# Changing a minibinder against bacterial large ribosomal subunit protein uL10

Target sequence: MSPIGAEAHGRRWRMPTPRKASQIAALADKLGRAKLAIVADYRGLKVKDLSALRRQLGGHHSELEVAKNTLLTKAAADAGVNVGTTLFKGPTAIAFCFDDVVEPAKVIADFARTSRILSVRGGLLDGNLIGADGVASLATLPPVDQLRAQLVGTISGPLSNTVGVLNAVLQTFVATLEARSEQISGHAA

Starting binder sequence: PMPTIIAARLIMMELRERGFSPKDKRRLRRASRRGLRALRKAGDDSPEAKEAISVLEDLLAELNA

Structure prediction before any mutation:
């Protein structure tokens, strides 16, 4: 229905149709709920290859969707997510990962490597823009439980560099959480 | 540095899911502010340093909510 009842607009921009507004809302909801969104150029993929990728991602609580960039851009704005200027350019497929993030990233990275057609542009990790190299790095990481143990074991003194400062803060966070768990369970070592 | 920054994001997401007590929030805020002061004082303009600052700013915003 027309928004004209609220205002007289003349030559103003058009409101999205109800169908487009619904699509934007659904995309915004997924962007807000997804722990990871991976954005790729799918141009040149055969339908059977895209279907196979969709099935693989479904096994990791992830959804693969082809969407128009104008709808994705509006959905990202509605979700309060900064997507930069290049993420939604060209034919766009987006994988929304709602549970695990490492395994879906591995699936997509392997698919891109073997097909040589799918090209990862980047993604959104916890609502933060990462590049294609960030997605690749994510695909190489161990499970989060193992990663947490590695960080706890790497406590170093107050050395001043960017990585060292960040690691020290994270180790304080992990130690705080582990101490709470020990207090409750009595099993921490 | 990119794997470390990505790992930091993953750990923050795990901590968010577990929640924080008021005592833990105070401790984490103090550690985060100390880290931010150190990064900002160093004056490192590299993309890695900017991302590390962003990670800690995001955590503080969440702890203050």
């Amino acid at each position: 229905m027309s928004p004209i009842g609220a205002e007289a607009h003349g030559r103003r921009w058009r409101m999205p149709t109800p169908r487009k507004a619904s699509q934007i809302a659904a995309l915004a909801d997924k962007l807000g709920r997804a722990k990871l969104a991976i954005v790729a150029d799918y141009r040149g993929l055969k339908v059977k290859d895209l279907s196979a990728l969709r099935r693989q991602l479904g096994g990791h609580h992830s959804e693969l969707e082809v969407a128009k960039n104008t709808l994705l851009t509006k959905a990202a704005a509605d979700a309060g997510v900064n997507v930069g200027t290049t993420l939604f350019k060209g034919p766009t497929a987006i994988a929304f990962c709602f549970d695990d993030v490492v395994e879906p990233a591995k699936v997509i990275a392997d698919f891109a490597r073997t097909s040589r057609i799918l090209s990862v542009r980047g993604g959104l990790l916890d609502g933060n823009l990462i590049g294609a190299d960030g997605v690749a790095s994510l695909a190489t990481l161990p499970p989060v439980d193992q990663l947490r143990a590695q960080l706890v074991g790497t406590i170093s003194g107050p050395l001043s560099n960017t990585v060292g400062v960040l690691n020290a803060v994270l180790q304080t966070f992990v130690a705080t959480l582990e101490a709470r768990s020990e207090q409750i369970s009595g099993h921490a070592a | 540095p990119m794997p470390t920054i990505i790992a930091a994001r993953l750990i923050m997401m795990e901590l968010r899911e577990r929640g924080f007590s008021p005592k833990d929030k105070r401790r984490l805020r103090r550690a985060s502010r100390r880290g931010l002061r150190a990064l900002r004082k160093a004056g490192d303009d590299s993309p890695e340093a900017k991302e590390a600052i962003s990670v800690l700013e995001d955590l503080l915003a969440e702890l203050n909510a």

All structures and binding outcomes here are computer predictions, not measurements.

## Round 1: Lys14, Ala32, Ala48 and Leu52

The binder takes lysine in place of Glu14, alanine in place of both Ser32 and Glu48, and leucine in place of Ala52. It comes out about level in the prediction with the starting design, which remains the baseline.

Position 14 trades a salt bridge with target Arg148 for one with target Glu178. Leu52 packs against target Leu166, but binder Thr4, Ala7 and Ala8 lose contacts, so gains and losses may cancel.

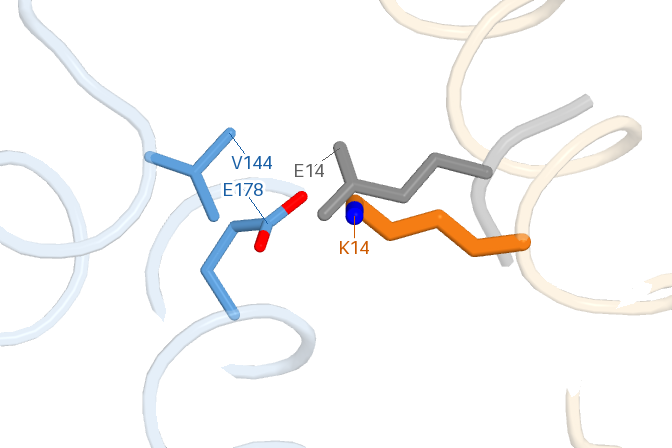
Lysine (orange) in place of Glu14 (gray), with target Val144 and Glu178 (blue). Dashes in these pictures mark polar contacts in a single prediction; the text goes by what most predictions agree on, which may be fewer bonds.

## Round 2: Asp3, Met9, Gly44 and Leu49

With aspartate in place of Pro3, methionine in place of Arg9, glycine in place of Asp44 and leucine in place of Ala49, the prediction is essentially unchanged. The baseline stays.

Asp3 gains a hydrogen bond to target Ser137, and Met9 reaches target Ile130. Hydrogen bonds from positions 9 and 44 to target Asn128 and Thr162 disappear, perhaps offsetting those gains.

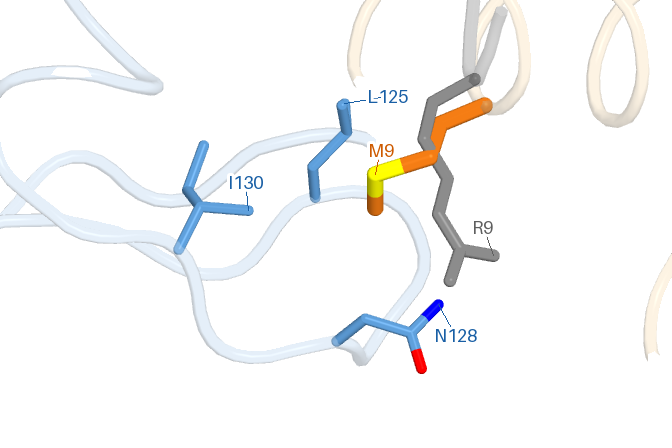
Methionine in place of Arg9, with target Leu125, Asn128 and Ile130.

## Round 3: Thr32

Threonine in place of Ser32, in the binder's second helix, comes out far ahead in the prediction and becomes the baseline.

Local contacts do not explain this: serine grazes target Val169 and Phe173, and threonine only grazes Phe173. However, the whole binder shifts. Its Pro3 now meets target Leu170, and its Thr4 hydrogen-bonds to the backbone of target Leu166. The added methyl group may act indirectly by favoring this placement.

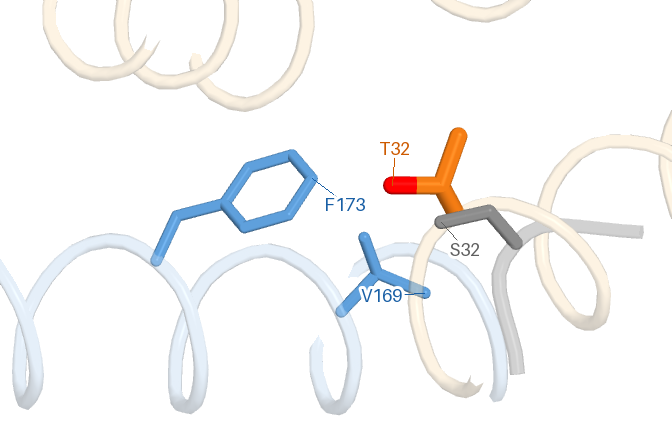
Threonine in place of Ser32, with target Val169 and Phe173.

## Round 4: Gln14 and Asp17

The first helix receives glutamine in place of Glu14 and aspartate in place of Glu17. The pair falls far behind in the prediction and is dropped.

In the baseline, these glutamates form salt bridges with target Arg180 and Lys35, respectively. Glutamine removes a charge and aspartate shortens the reach, which could weaken both pairings, but the variant cannot be placed reliably on the target.

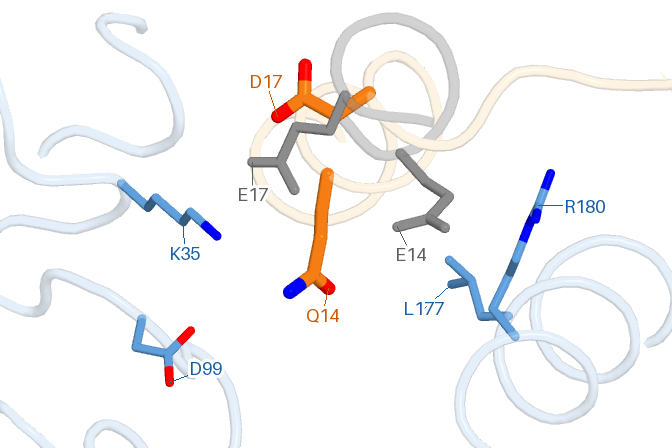
Glutamine in place of Glu14 and aspartate in place of Glu17, with target Lys35 and Arg180.

## Round 5: Gln1 and Gln14

Glutamine in place of both Pro1 and Glu14 comes out far behind in the prediction, leaving the baseline as it is.

Position 1 makes little contact either way. Position 14 gives up its salt bridge with target Arg180 and lies against target Val144, while binder Ile11 and Ala42 lose contacts. The missing charge may matter here, though neither change is tested alone.

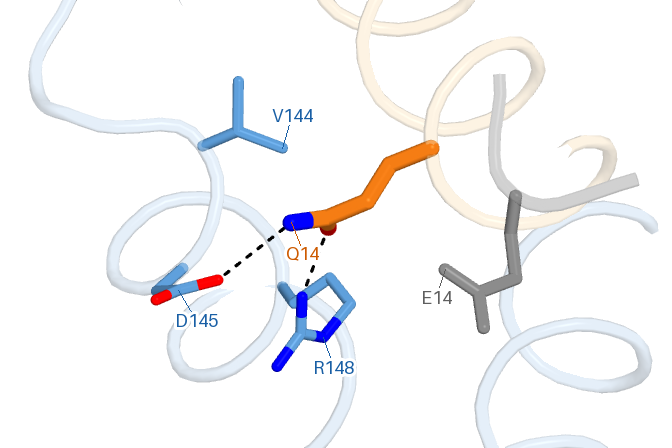
Glutamine in place of Glu14, with target Val144, Asp145 and Arg148.

## Round 6: Leu3 and Gln18

Next come leucine in place of Pro3 and glutamine in place of Arg18. The prediction puts them far behind, and neither is kept.

Position 3 leaves target Leu170 for Ser137 and Leu141, and neighboring binder Thr4 loses its hydrogen bond. Gln18 lacks the arginine's contact with target Arg180. Removing a likely repulsion between arginines seems insufficient to offset losses at both ends of the helix.

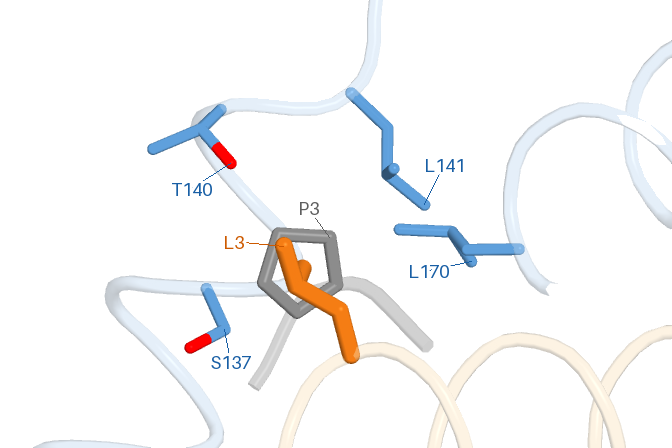
Leucine in place of Pro3, with target Ser137, Leu141 and Leu170.

## Round 7: Met34 and Ser49

Methionine in place of Arg34 and serine in place of Ala49 together come out ahead in the prediction. Both join the baseline.

Position 34 rests against target Val165 before and after, and position 49 has no lasting target contact. Methionine may suit the nonpolar valine better than arginine does, but the contacts do not establish the cause.

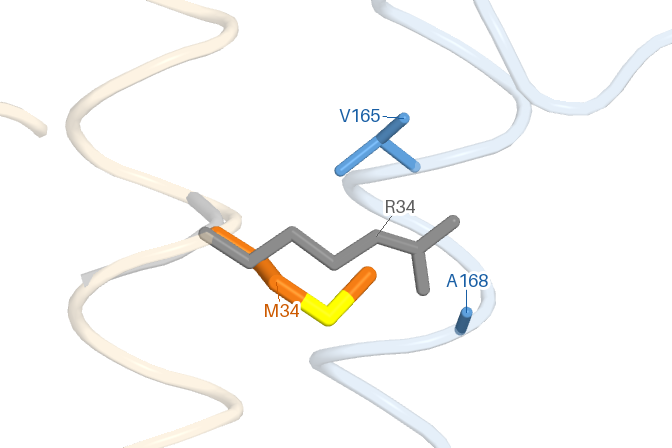
Methionine in place of Arg34, with target Val165 and Ala168.

## Round 8: Thr17 and Lys19

With threonine in place of Glu17 and lysine in place of Gly19, the design lands far behind in the prediction and is set aside.

Loop position 19 keeps its backbone hydrogen bond to target Arg180, but short, neutral Thr17 loses the salt bridge with target Lys35. That loss is a plausible cause, although replacing a flexible glycine with a positive residue near an arginine could also hurt.

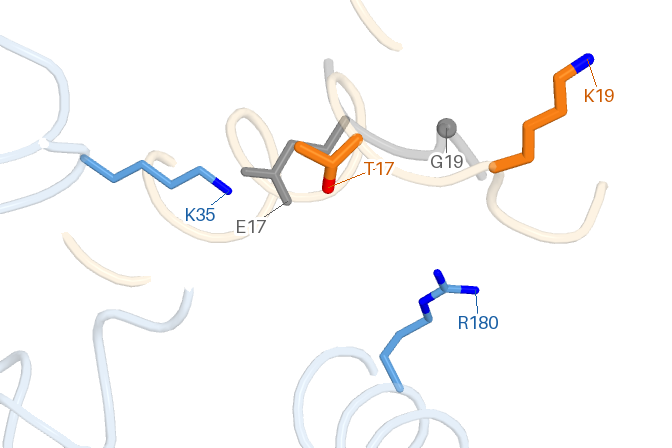
Lysine in place of Gly19 and threonine in place of Glu17, with target Lys35 and Arg180.

## Round 9: Ser9, Tyr14, Trp18 and Asn42

This round puts serine in place of Arg9, tyrosine in place of Glu14, tryptophan in place of Arg18 and asparagine in place of Ala42. It comes out far behind in the prediction and is discarded.

The original residues contact target Leu125, Asn128, Arg180, Ile184 and Thr162. Bulky rings might crowd target Arg180 while serine leaves a gap, but no dependable modelled complex is available to check this.

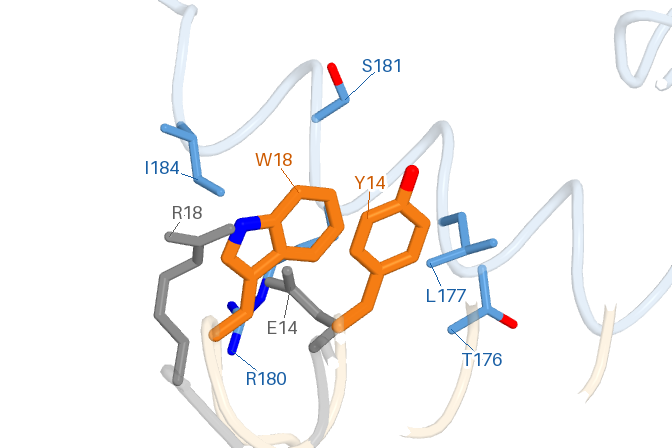
Tryptophan in place of Arg18 and tyrosine in place of Glu14, with target Leu177, Arg180 and Ile184.

## Round 10: Met3, Val4, Lys18 and Lys34

Methionine in place of Pro3, valine in place of Thr4, and lysine in place of both Arg18 and Met34 finish far behind in the prediction. The baseline holds.

Met3 adds contacts, including target Leu141 and Pro142. However, Val4 lacks the hydroxyl for threonine's hydrogen bond to target Leu166, Lys18 loses the backbone bond to target Arg180, and Lys34 only skims target Val165. These losses may outweigh the extra packing.

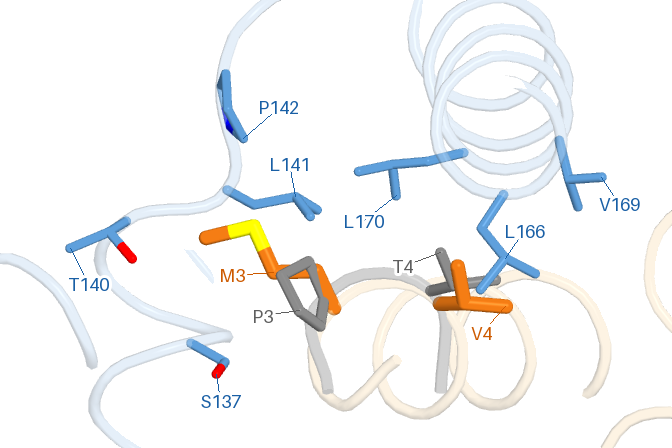
Methionine in place of Pro3 and valine in place of Thr4, with target Leu141, Leu166 and Leu170.

## Round 11: Gln14 and Asp17

Glutamine in place of Glu14 and aspartate in place of Glu17 return, now alongside Met34 and Ser49. Again they come out far behind in the prediction and are dropped.

The same salt bridges with target Arg180 and Lys35 are at stake, and the variant's placement is again too uncertain to interpret.

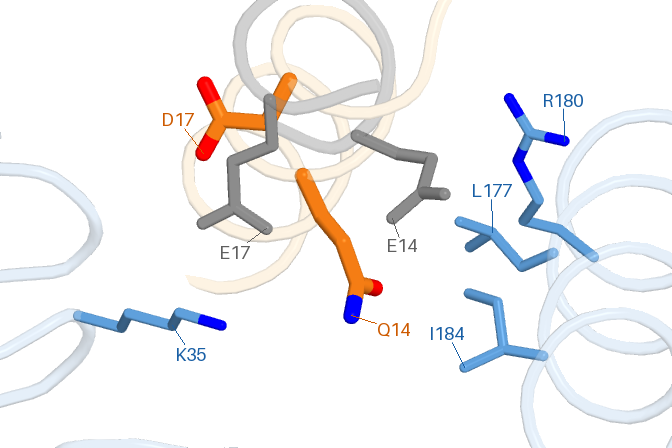
Glutamine in place of Glu14 and aspartate in place of Glu17, with target Lys35 and Arg180.

## Round 12: Leu6, Leu11, Asn13 and Ile31

The binder takes leucine in place of both Ile6 and Ile11, asparagine in place of Met13 and isoleucine in place of Ala31. It trails far behind in the prediction, so none carries forward.

In the baseline, Ile6 and Met13 share target Leu125, Ile11 covers target Phe173 and Leu177, and Ala31 meets target Thr172. Altered shape and polarity may spoil this fit, though the variant has no trustworthy placement.

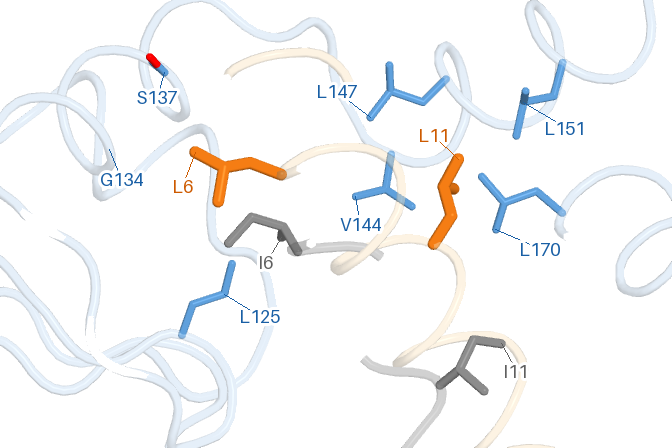
Leucine in place of Ile6 and Ile11, with target Leu125, Gly134, Leu147 and Leu151.

## Round 13: Asn3, Gln14, Ser18 and Leu52

With asparagine in place of Pro3, glutamine in place of Glu14, serine in place of Arg18 and leucine in place of Ala52, the design comes out ahead in the prediction. It becomes the baseline.

Asn3 hydrogen-bonds to target Ser137 and reaches Leu141 while retaining Leu170. Binder Thr4 trades its hydrogen bond for contact with target Phe173. Gln14 stays against target Arg180 without a salt bridge, and Ser18 keeps the backbone bond to that arginine while removing a nearby positive charge. Leu52 makes no lasting target contact.

New hydrogen bonds and reduced repulsion may both help, but no change is isolated. Gln14, previously seen only in designs that fall behind, is tolerated in this combination.

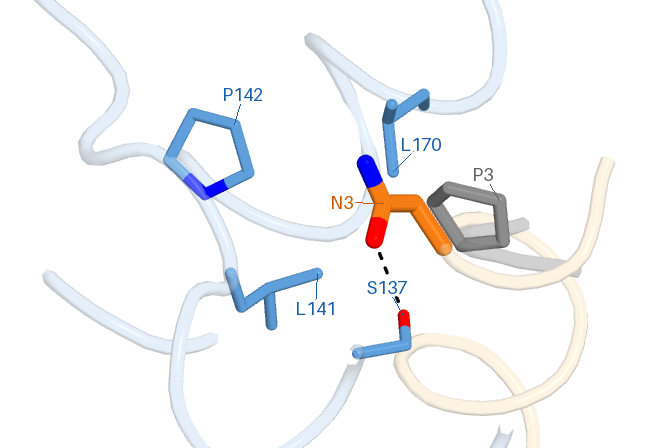
Asparagine in place of Pro3, with target Ser137, Leu141 and Leu170.

## Round 14: Gln28

Glutamine in place of Leu28, in the second helix, falls far behind in the prediction and is not kept.

Leucine sits against target Phe173 and Thr176. With glutamine, the binder docks differently and position 28 merely brushes target Asn167. A polar amide probably cannot supply the nonpolar packing that supports the baseline arrangement.

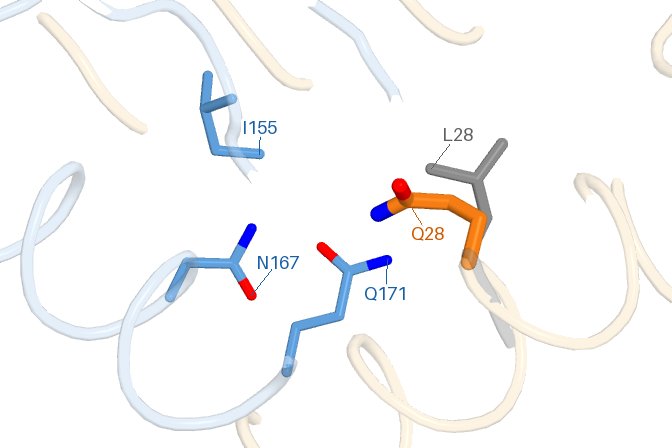
Glutamine in place of Leu28, with target Ile155, Asn167 and Gln171.

## Round 15: Ala11

With alanine in place of Ile11, the binder comes out far behind in the prediction. Isoleucine stays.

Ile11 reaches from the first helix to target Phe173 and Leu177, whereas alanine scarcely reaches the leucine. Trimming the side chain likely leaves a gap in the hydrophobic interface.

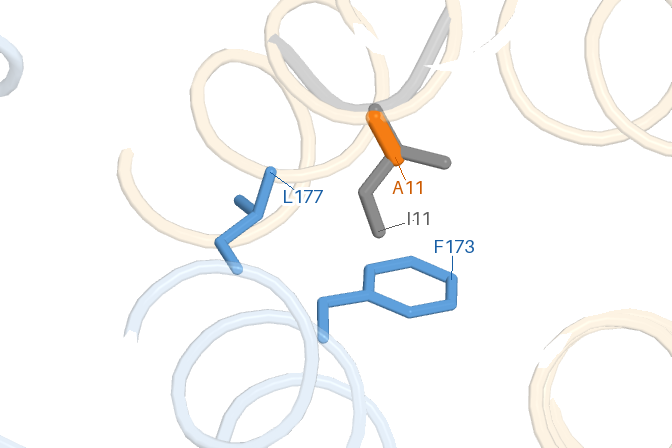
Alanine in place of Ile11, with target Phe173 and Leu177.

## Round 16: Ile10 and Gly42

Isoleucine in place of Leu10 and glycine in place of Ala42 put the design far behind in the prediction, and the baseline stands.

Ile10 keeps target Leu138 and Leu177 and adds Val101, while position 42 still grazes target Thr162. Binder Ser18 loses its hydrogen bond to target Arg180 as binder Gln14 gains one. These contacts do not explain so large a drop; glycine and beta-branched isoleucine may make the helices less stable.

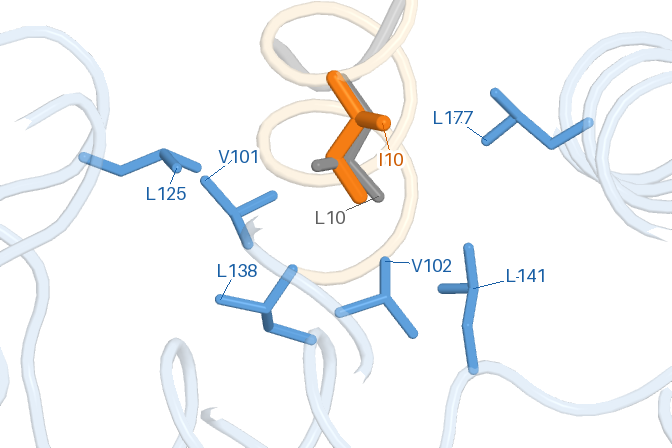
Isoleucine in place of Leu10, with target Val101, Leu138 and Leu177.

## The resulting design and what the target favors

The best design is that of round 13, far ahead of the start in the prediction. It carries Asn3, Gln14, Ser18, Thr32, Met34, Ser49 and Leu52.

Final binder sequence: PMNTIIAARLIMMQLRESGFSPKDKRRLRRATRMGLRALRKAGDDSPESKELISVLEDLLAELNA

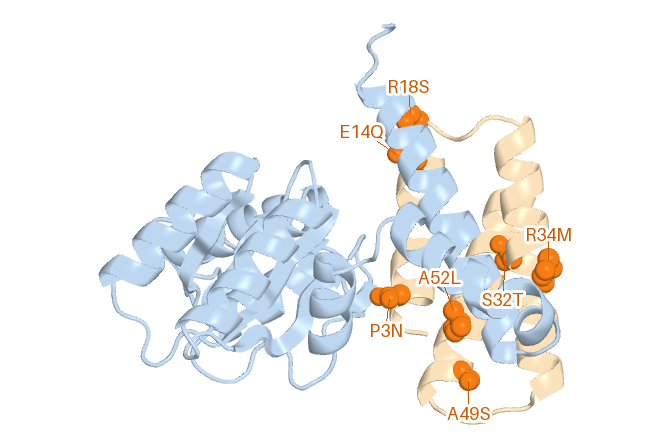
The final complex, with the target pale blue, the binder pale orange and side chains that differ from the start as orange spheres.

The predictions favor substantial nonpolar side chains against target Phe173 and Leu177, with the clearest evidence for binder Ile11 and Leu28. Binder Ile6, Leu10 and Met13 extend this packing toward target Leu125 and Leu138, and binder Met34 meets target Val165. Threonine is favored over serine at position 32 despite little direct contact.

Around this center, evidence from combined changes favors asparagine at binder position 3 for target Ser137 and glutamate at 17 for target Lys35. Beside target Arg180, neutral Gln14 and Ser18 work as part of a set.

The predictions argue against shrinking position 11 or making position 28 polar and, less directly, against shortening Glu17 or placing bulky rings at 14 and 18. Added contacts alone do not guarantee better predicted binding.